Substitutions in a minibinder against a DsbA-family protein

The target is a predicted dithiol-disulfide isomerase of the DsbA family. The site comprises an exposed strand and the loops and helices around it.

Target sequence: MVKIDYISDVLCVWAWAAEARNEELMSNFDGQVELIPKFINLFGSTEARIGQGWKEKGGFDGFAKHTIEVVDKFPELALNPRVWSEVRPTSSMTAHLYLKAAQLSGADNRQILQLASSLRHAFFVEAKDISCSKEISAVFVAQGIDISALFPFLEDGSAYASLWEDQLLREAQQIKGSPSYLLDGGRQTLFGNVGYRVIEANINELLNPGSKEGASWC

Starting binder, 87 residues: SEDDEEFKEEVEEELEKLKKLYGDELKGRPSKGDKLGPNEVEVDGFVARRPSPDDDFIDIAPVGDFDELEDDFEEGPDDPVFQFKRR

Backbone model:
Amino acid sequence: MVKIDYISDVLCVWAWAAEARNEELMSNFDGQVELIPKFINLFGSTEARIGQGWKEKGGFDGFAKHTIEVVDKFPELALNPRVWSEVRPTSSMTAHLYLKAAQLSGADNRQILQLASSLRHAFFVEAKDISCSKEISAVFVAQGIDISALFPFLEDGSAYASLWEDQLLREAQQIKGSPSYLLDGGRQTLFGNVGYRVIEANINELLNPGSKEGASWC
Amino acid sequence: SEDDEEFKEEVEEELEKLKKLYGDELKGRPSKGDKLGPNEVEVDGFVARRPSPDDDFIDIAPVGDFDELEDDFEEGPDDPVFQFKRR
Repeated sequence: MVKIDYISDVLCVWAWAAEARNEELMSNFDGQVELIPKFINLFGSTEARIGQGWKEKGGFDGFAKHTIEVVDKFPELALNPRVWSEVRPTSSMTAHLYLKAAQLSGADNRQILQLASSLRHAFFVEAKDISCSKEISAVFVAQGIDISALFPFLEDGSAYASLWEDQLLREAQQIKGSPSYLLDGGRQTLFGNVGYRVIEANINELLNPGSKEGASWC
Repeated sequence: SEDDEEFKEEVEEELEKLKKLYGDELKGRPSKGDKLGPNEVEVDGFVARRPSPDDDFIDIAPVGDFDELEDDFEEGPDDPVFQFKRR
């Protein structure tokens, strides 16, 4: 079993674009690969990152145009034009806390990946503000999650601690951003718009280790 | 310097491994030729970076991608960045 930490922020458009590729990987390597979702707070404050950080590039309106340009590279994606131009989630952190709470309550990695995907769909396609717990809850309920089962982990601090550990992992492994694939116990990281065949090549190398070809890349 | 030459040799070795592993999926870009940072080297259409000589990690990306580091690098460049833990 090859284990890959899949590190993303739910508001990241490149992580949304990566979902089809991740599904293909999990299908083609069924039983041989596990994507382990981790969440980094890249959009922990969208005012700081977009409103101020993109001020010279038009702020939220400039970032909305940037998002359109990214999505145009992926004909299978259908972006709502209100994203960032009108609907401006304030933070990805609440959604990440709910995802960590779901992990702690016993949801498996495929369920967490599906929840994150459903949150991205709610934002990028349906223009719902997924910084709002009401919208997050509606997405989770539609996916069959008992919201009341999450509250113990949100209330006792464990979801916060778990999310903080994902930030510690980011620091320890020098993860540049979202999305990232952390492979081979942290010896190899792939960041950004990583093609299916690149990830496939890494997985095949890890499944067939110790050959002359395999040993050279470590 | 001597450290810079050792770093470049290390990068050349890693890039050869990447070429063997990824084949046609590994796409460098034409050299811009000039303003590399002090911890950067350019090889075969890629730039490699280390934050400091003691850092455990090397980043390798096509020429030009590290120029996007100002405000929005963390939401992925158009091409992959390869990071390796040094031995």

Nothing here is measured: the structures are predictions, and a computational model judges every change in binding from them. Each variant is compared with the working design, the best so far, and its substitutions are kept only where stated. Residues belong to the binder unless marked as the target's.

1. Q: Loop residue Lys35 has no steady target contact, while Pro77, also in a loop, rests on target Phe191 and pairs backbones with target Asn193. What do K35L and P77E do?

A: Predicted binding is greatly reduced. The model cannot place the binder reliably, so no contacts explain the loss.

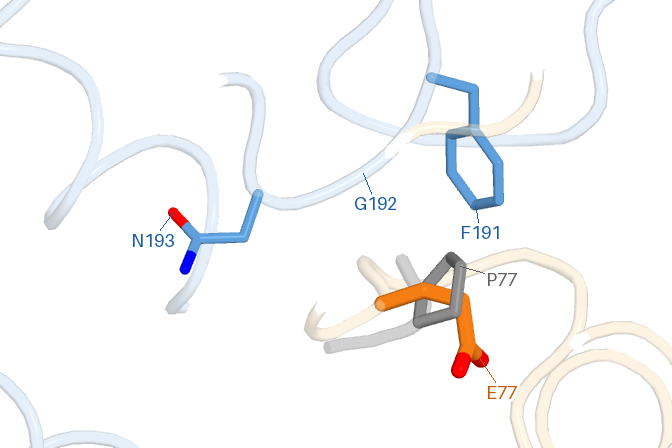
P77E near target Phe191, Gly192 and Asn193, with the old side chain gray, the new one orange and target residues blue. Each close-up shows one of several predicted models, with close polar atoms joined by dashes; the text counts only contacts that most of the models share.

2. Q: What follows from Y22L, E25D, D71Y and E74D? Tyr22 contacts target Val198, Ala201 and Asn202, Glu25 meets target Arg197 and Val198, Asp71 has no steady partner, and Glu74 pairs backbones with target Ser178.

A: Predicted binding is essentially unchanged. Leu22 keeps only target Val198, Asp25 retains a salt bridge to target Arg197, and Asp74 loses the backbone bond. Extra packing by Leu21 and Phe82 may compensate.

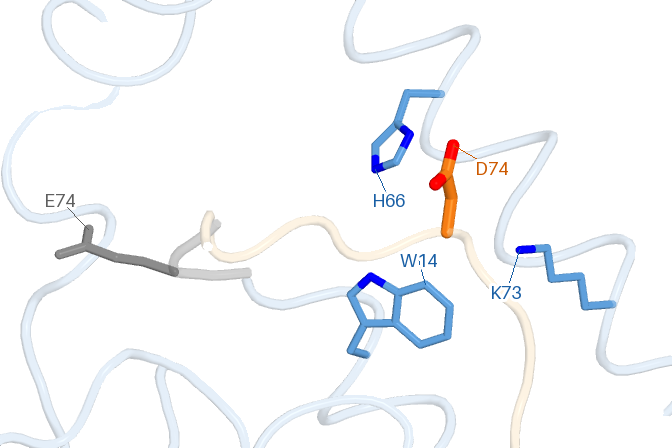
E74D near target Trp14, His66 and Lys73, with the old binder overlaid on the new pose.

3. Q: Leu21, in the first helix, touches target Ala201, and Pro80, in the fourth strand, touches target Val194. How do L21M and P80H fare?

A: The variant scores below the working design. Its placement is uncertain, and neither substitution can be singled out.

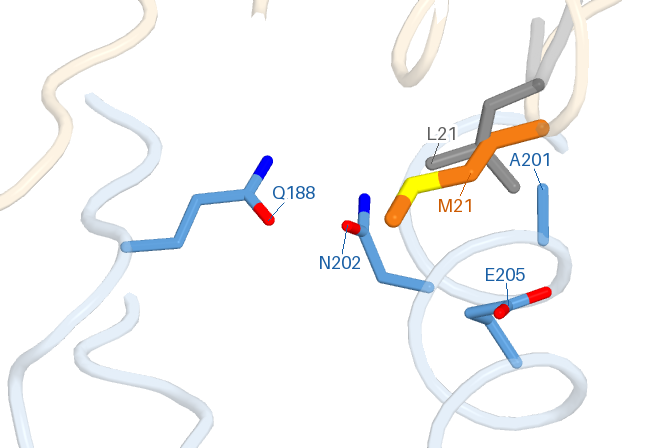
L21M beside target Gln188, Ala201, Asn202 and Glu205.

4. Q: Phe82, in the fourth strand, lies against target Leu190. What does F82Y do?

A: Predicted affinity rises, and F82Y joins the working design. Tyr82 stays on target Leu190, while Leu21 gains contact with target Glu205. A hydroxyl may suit the polar surroundings while the ring preserves packing, though no new hydrogen bond appears.

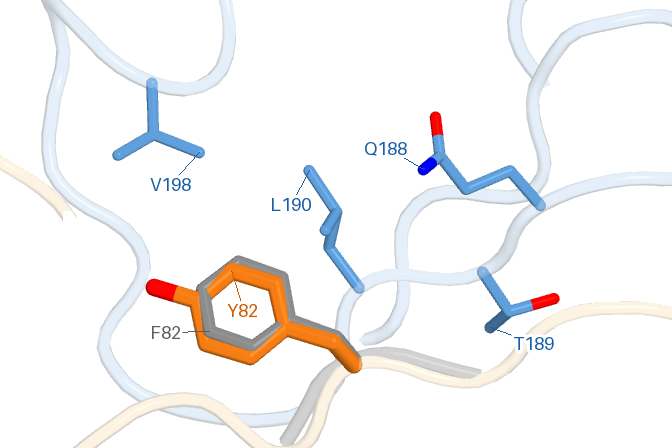
F82Y beside target Gln188, Thr189, Leu190 and Val198.

5. Q: What happens with Y22M, F73Y, E75V and G76M? Tyr22 hydrogen-bonds to target Asn202. In the loop before the fourth strand, Phe73 lies by target Leu42 and Arg170, Glu75 contacts target Cys12, Trp14 and Phe43, and Gly76 pairs backbones with target Ser178.

A: The modelled interaction gets much weaker. The binder shifts: Met22 keeps only target Val198, Tyr73 moves to target Lys176, Val75 disengages, and Met76 meets target Trp14 and Phe191. Replacing glycine may distort the loop, but its effect is not isolated.

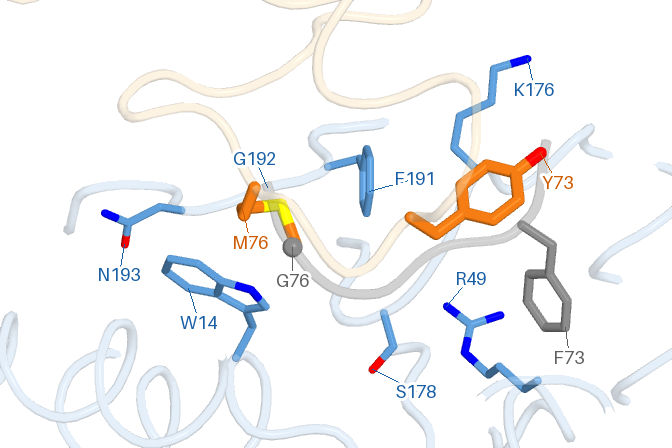
F73Y and G76M near target Trp14, Lys176, Ser178 and Phe191, with the old binder overlaid on the new pose.

6. Q: Lys17, in the first helix, lacks a steady partner, and Glu74 pairs backbones with target Lys176 and Ser178. What comes of K17R and E74V?

A: Predicted binding is improved, and both substitutions are kept. Arg17 hydrogen-bonds to target Gln188, as does the Gln83 backbone, while Val74 only grazes target Leu42, Arg49 and Ser178. Arginine's reach may help, though the two effects cannot be separated.

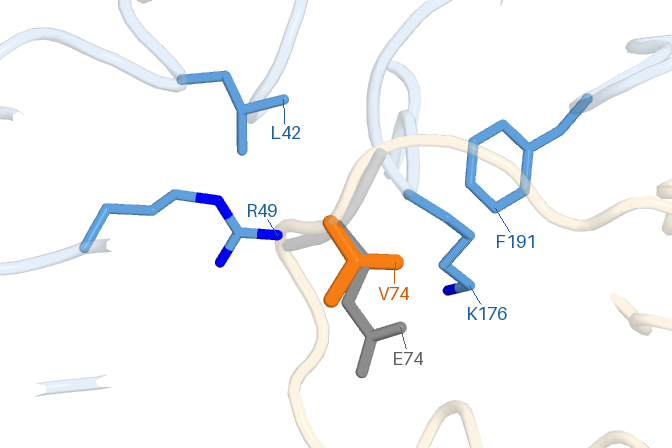
E74V among target Leu42, Arg49, Lys176 and Phe191.

7. Q: Leu18, in the first helix, brushes target Gln188, and Phe84, in the fourth strand, brushes target Arg187. How do L18M and F84Q fare?

A: Predicted affinity falls sharply, and no dependable complex emerges. Such light contacts do not explain this; perhaps these hydrophobic residues support the binder's own fold.

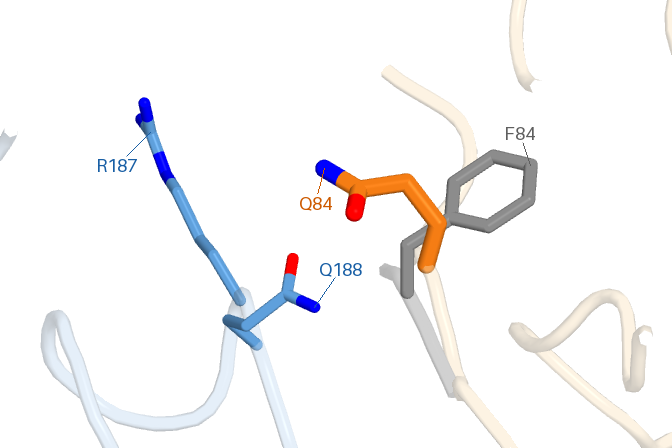
F84Q beside target Arg187 and Gln188.

8. Q: What do E25D, V63A, P77E and Q83R do? Glu25 touches target Arg197 and Val198, loop residue Val63 has no steady partner, Pro77 rests on target Phe191, and Gln83 bonds to target Gln174, Gln188 and Thr189.

A: Predicted binding is reduced. Arg83 preserves those bonds and Asp25 forms a salt bridge with target Arg197, but positions 25 and 77 lose their packing on target Val198 and Phe191. That lost nonpolar contact may outweigh the charge pairing.

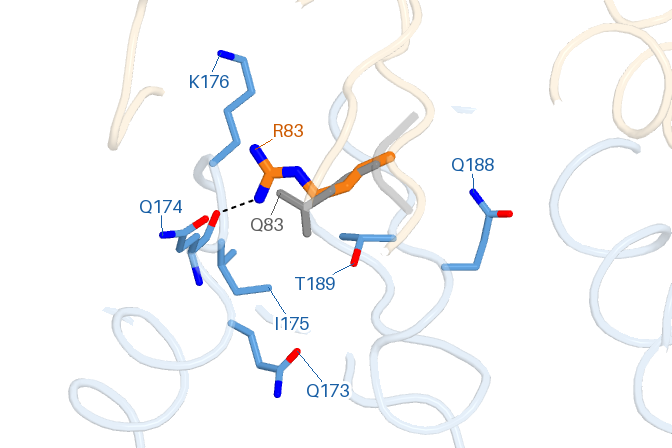
Q83R near target Gln174, Lys176, Gln188 and Thr189.

9. Q: Leu18 and Phe84 skim the target strand, Asp59 forms a salt bridge with target Lys176, and Glu75 bonds to the backbone of target Val13. What follows from L18I, D59P, E75D and F84L?

A: This variant scores far below the working design and cannot be placed with confidence. Proline removes a charge and a backbone hydrogen-bond donor from the third strand, one plausible cause among several.

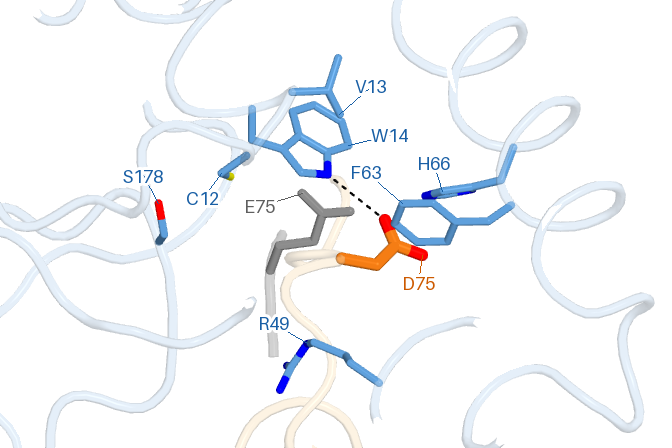
E75D near target Cys12, Val13, Trp14 and His66.

10. Q: Pro80 touches target Val194. What does P80F do on its own?

A: Predicted affinity stays about level, so the working design stands. Phe80 spreads across target Leu190, Val194 and Val198, and Asp79 pairs backbones with target Asn193. Gln83 loses its bond to target Gln188, which may offset the gains.

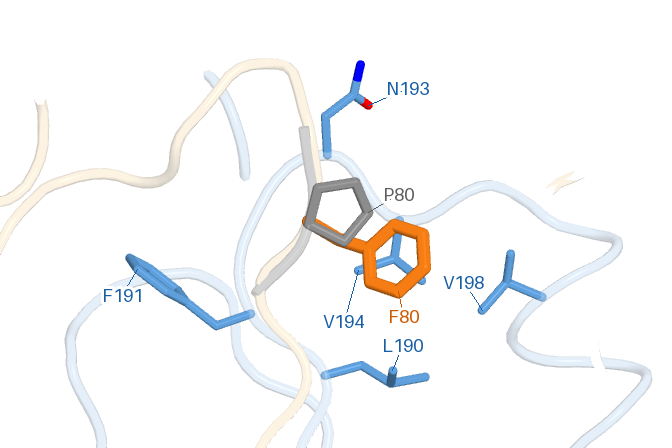
P80F beside target Leu190, Val194 and Val198.

11. Q: Phe57, in the third strand, leans on target Gln173 and Gln174, and Tyr82 covers target Leu190. What happens with F57R and Y82E?

A: Predicted binding is greatly reduced, leaving no reliable bound arrangement. Both rings give way to charged side chains, which probably replace their packing poorly.

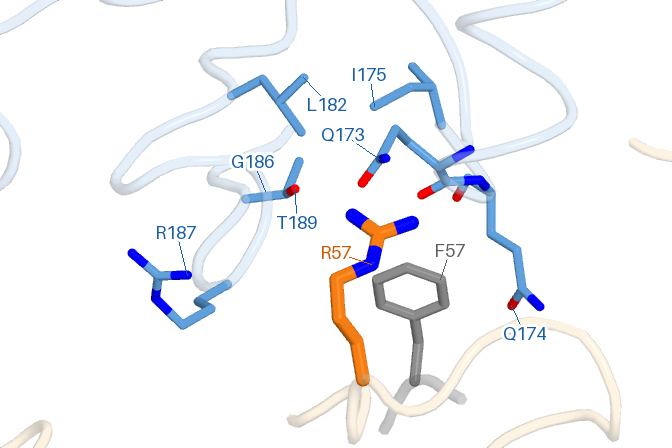
F57R near target Gln173, Gln174 and Arg187, with the variant overlaid on the earlier pose.

12. Q: How do E14L, F57A, D59Y and V81L fare? Glu14 grazes target Gln188, Phe57 lies on target Gln173 and Gln174, Asp59 pairs with target Lys176, and Val81 holds target Phe191 by backbone and side chain.

A: The modelled interaction becomes far weaker. Leu14 reaches target Trp217 and Leu81 keeps valine's contacts, but Ala57 disengages and Tyr59 trades the salt bridge for a hydrogen bond to target Gln174. The third-strand losses seem the likeliest cause.

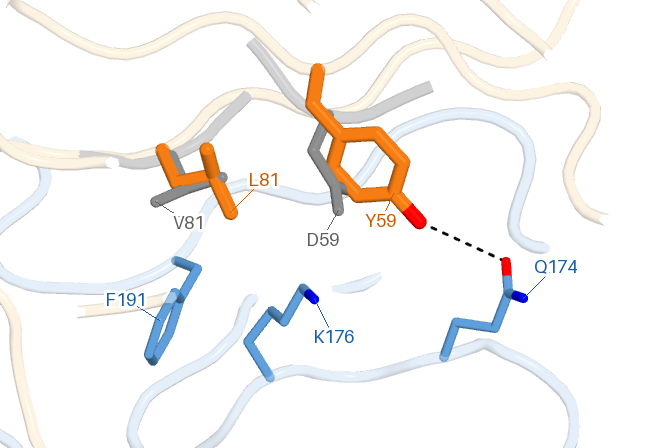
V81L and D59Y with target Gln174, Lys176 and Phe191.

13. Q: Glu14 skims target Gln188, loop residue Asp72 has no steady partner, and Val81 and Gln83 pair with target Phe191 and Thr189. What comes of E14Q, D72A, V81A and Q83H?

A: Predicted affinity falls steeply, and the binder's position is unresolved. Alanine offers less packing and favors strands less than valine, which may contribute.

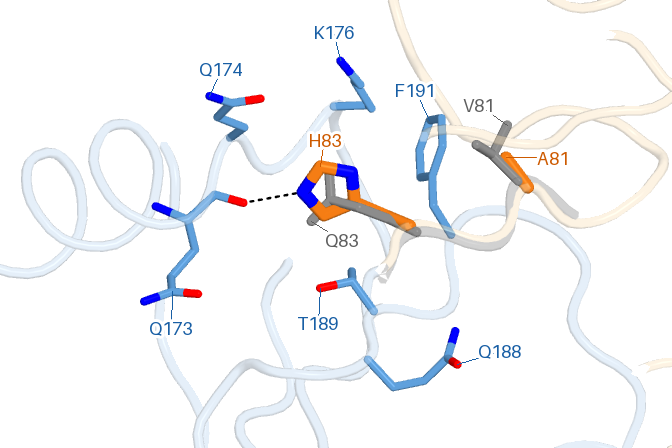
Q83H and V81A near target Gln174, Thr189 and Phe191.

14. Q: What do F57T, F73E, V74D and K85G do? Phe57 contacts target Gln173 and Gln174, Phe73 contacts target Leu42, Arg170 and Gly177, Val74 brushes target Arg49, and Lys85 lies along target Arg187.

A: The variant scores far below the working design, with no trustworthy placement. Removing two rings and putting glycine in a strand could cost both packing and rigidity.

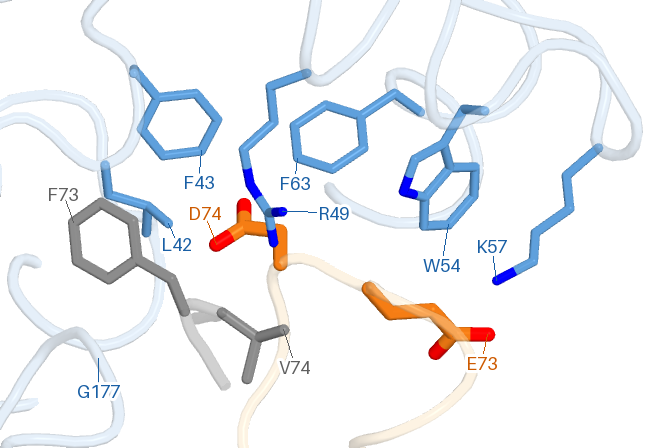
V74D and F73E near target Leu42, Phe43 and Arg49, with the variant overlaid on the earlier pose.

15. Q: Glu14 and Leu18 graze target Gln188, Phe73 sits by target Leu42, and Glu75 lies against target Cys12, Trp14 and Phe43. What follows from E14M, L18A, F73S and E75D?

A: The modelled interaction gets much weaker. Met14 brushes target Trp217, Ala18 has no steady contact, Ser73 moves to target Trp54, and Asp75 to target Phe63 and His66. Gly76 loses its bond to target Ser178, suggesting that the loop slips from its seat.

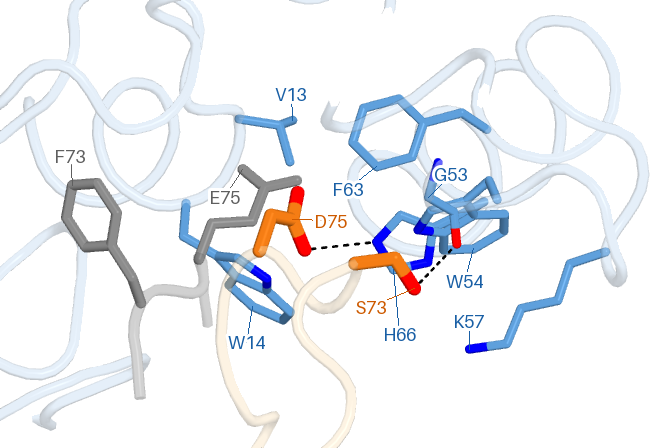
E75D and F73S near target Trp14, Trp54, Phe63 and His66.

16. Q: What happens with P51D, V74E, P80F and V81I? Loop residue Pro51 has no steady partner, Val74 skims target Leu42, Arg49 and Ser178, Pro80 touches target Val194, and Val81 holds target Phe191.

A: Predicted affinity rises, and all four substitutions are kept. Glu74 forms salt bridges with target Arg49 and Arg170 and pairs backbones with target Ser178. Phe80 covers target Leu190, Val194 and Val198, Ile81 keeps valine's contacts, and Asp51 grazes target Gln174. Since P80F alone changes little, the gain probably needs its companions, perhaps the acid between two arginines.

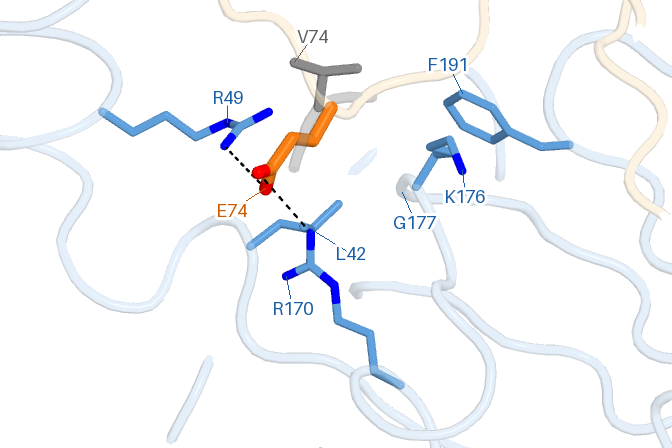
V74E among target Leu42, Arg49, Arg170 and Lys176.

The best design overall is variant 16, which carries K17R, P51D, P80F, V81I and F82Y, with Glu74 restored. Its predicted binding is greatly improved over the start, and its interface is modelled with confidence.

Final sequence: SEDDEEFKEEVEEELERLKKLYGDELKGRPSKGDKLGPNEVEVDGFVARRDSPDDDFIDIAPVGDFDELEDDFEEGPDDFIYQFKRR

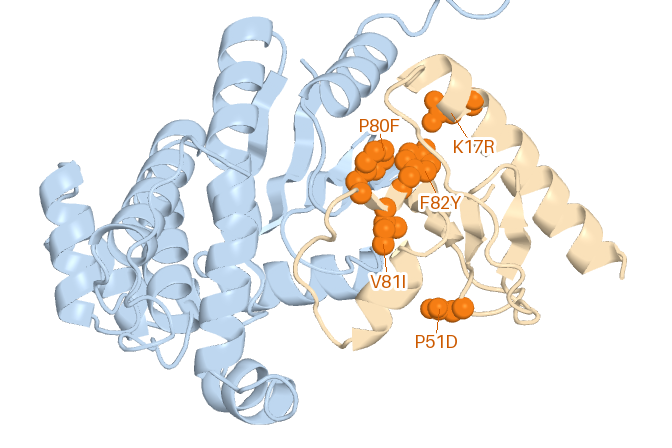
The whole final complex, with the target pale blue, the binder pale orange and side chains that differ from the start as orange spheres.

The predictions favor a binder strand that pairs with the target's, joining the backbones of Ile81, Gln83 and Lys85 to target Phe191, Thr189 and Arg187. Valine or isoleucine suits position 81, and proline or phenylalanine suits position 80, over target Val194. Tyrosine at 82, on target Leu190, is the only substitution that improves predicted binding when tested alone.

Around that strand, the favored design uses Leu21 and Tyr22 to cover the target helix near its Ala201, Arg17 to reach target Gln188 and Glu205, and the Phe57 ring to lie on target Gln173 and Gln174. Acids meet the target's positive charges: Glu25 with target Arg197, Asp59 with target Lys176, Glu74 with target Arg49 and Arg170, and Asp78 with target Lys73.

The predictions disfavor removing the ring at 57, replacing Phe73, Glu75, Gly76 or Pro77 in the loop, and altering Leu18 or Phe84 despite their light contacts. These cautions all come from combined substitutions, so each marks a risk without proving any one residue essential.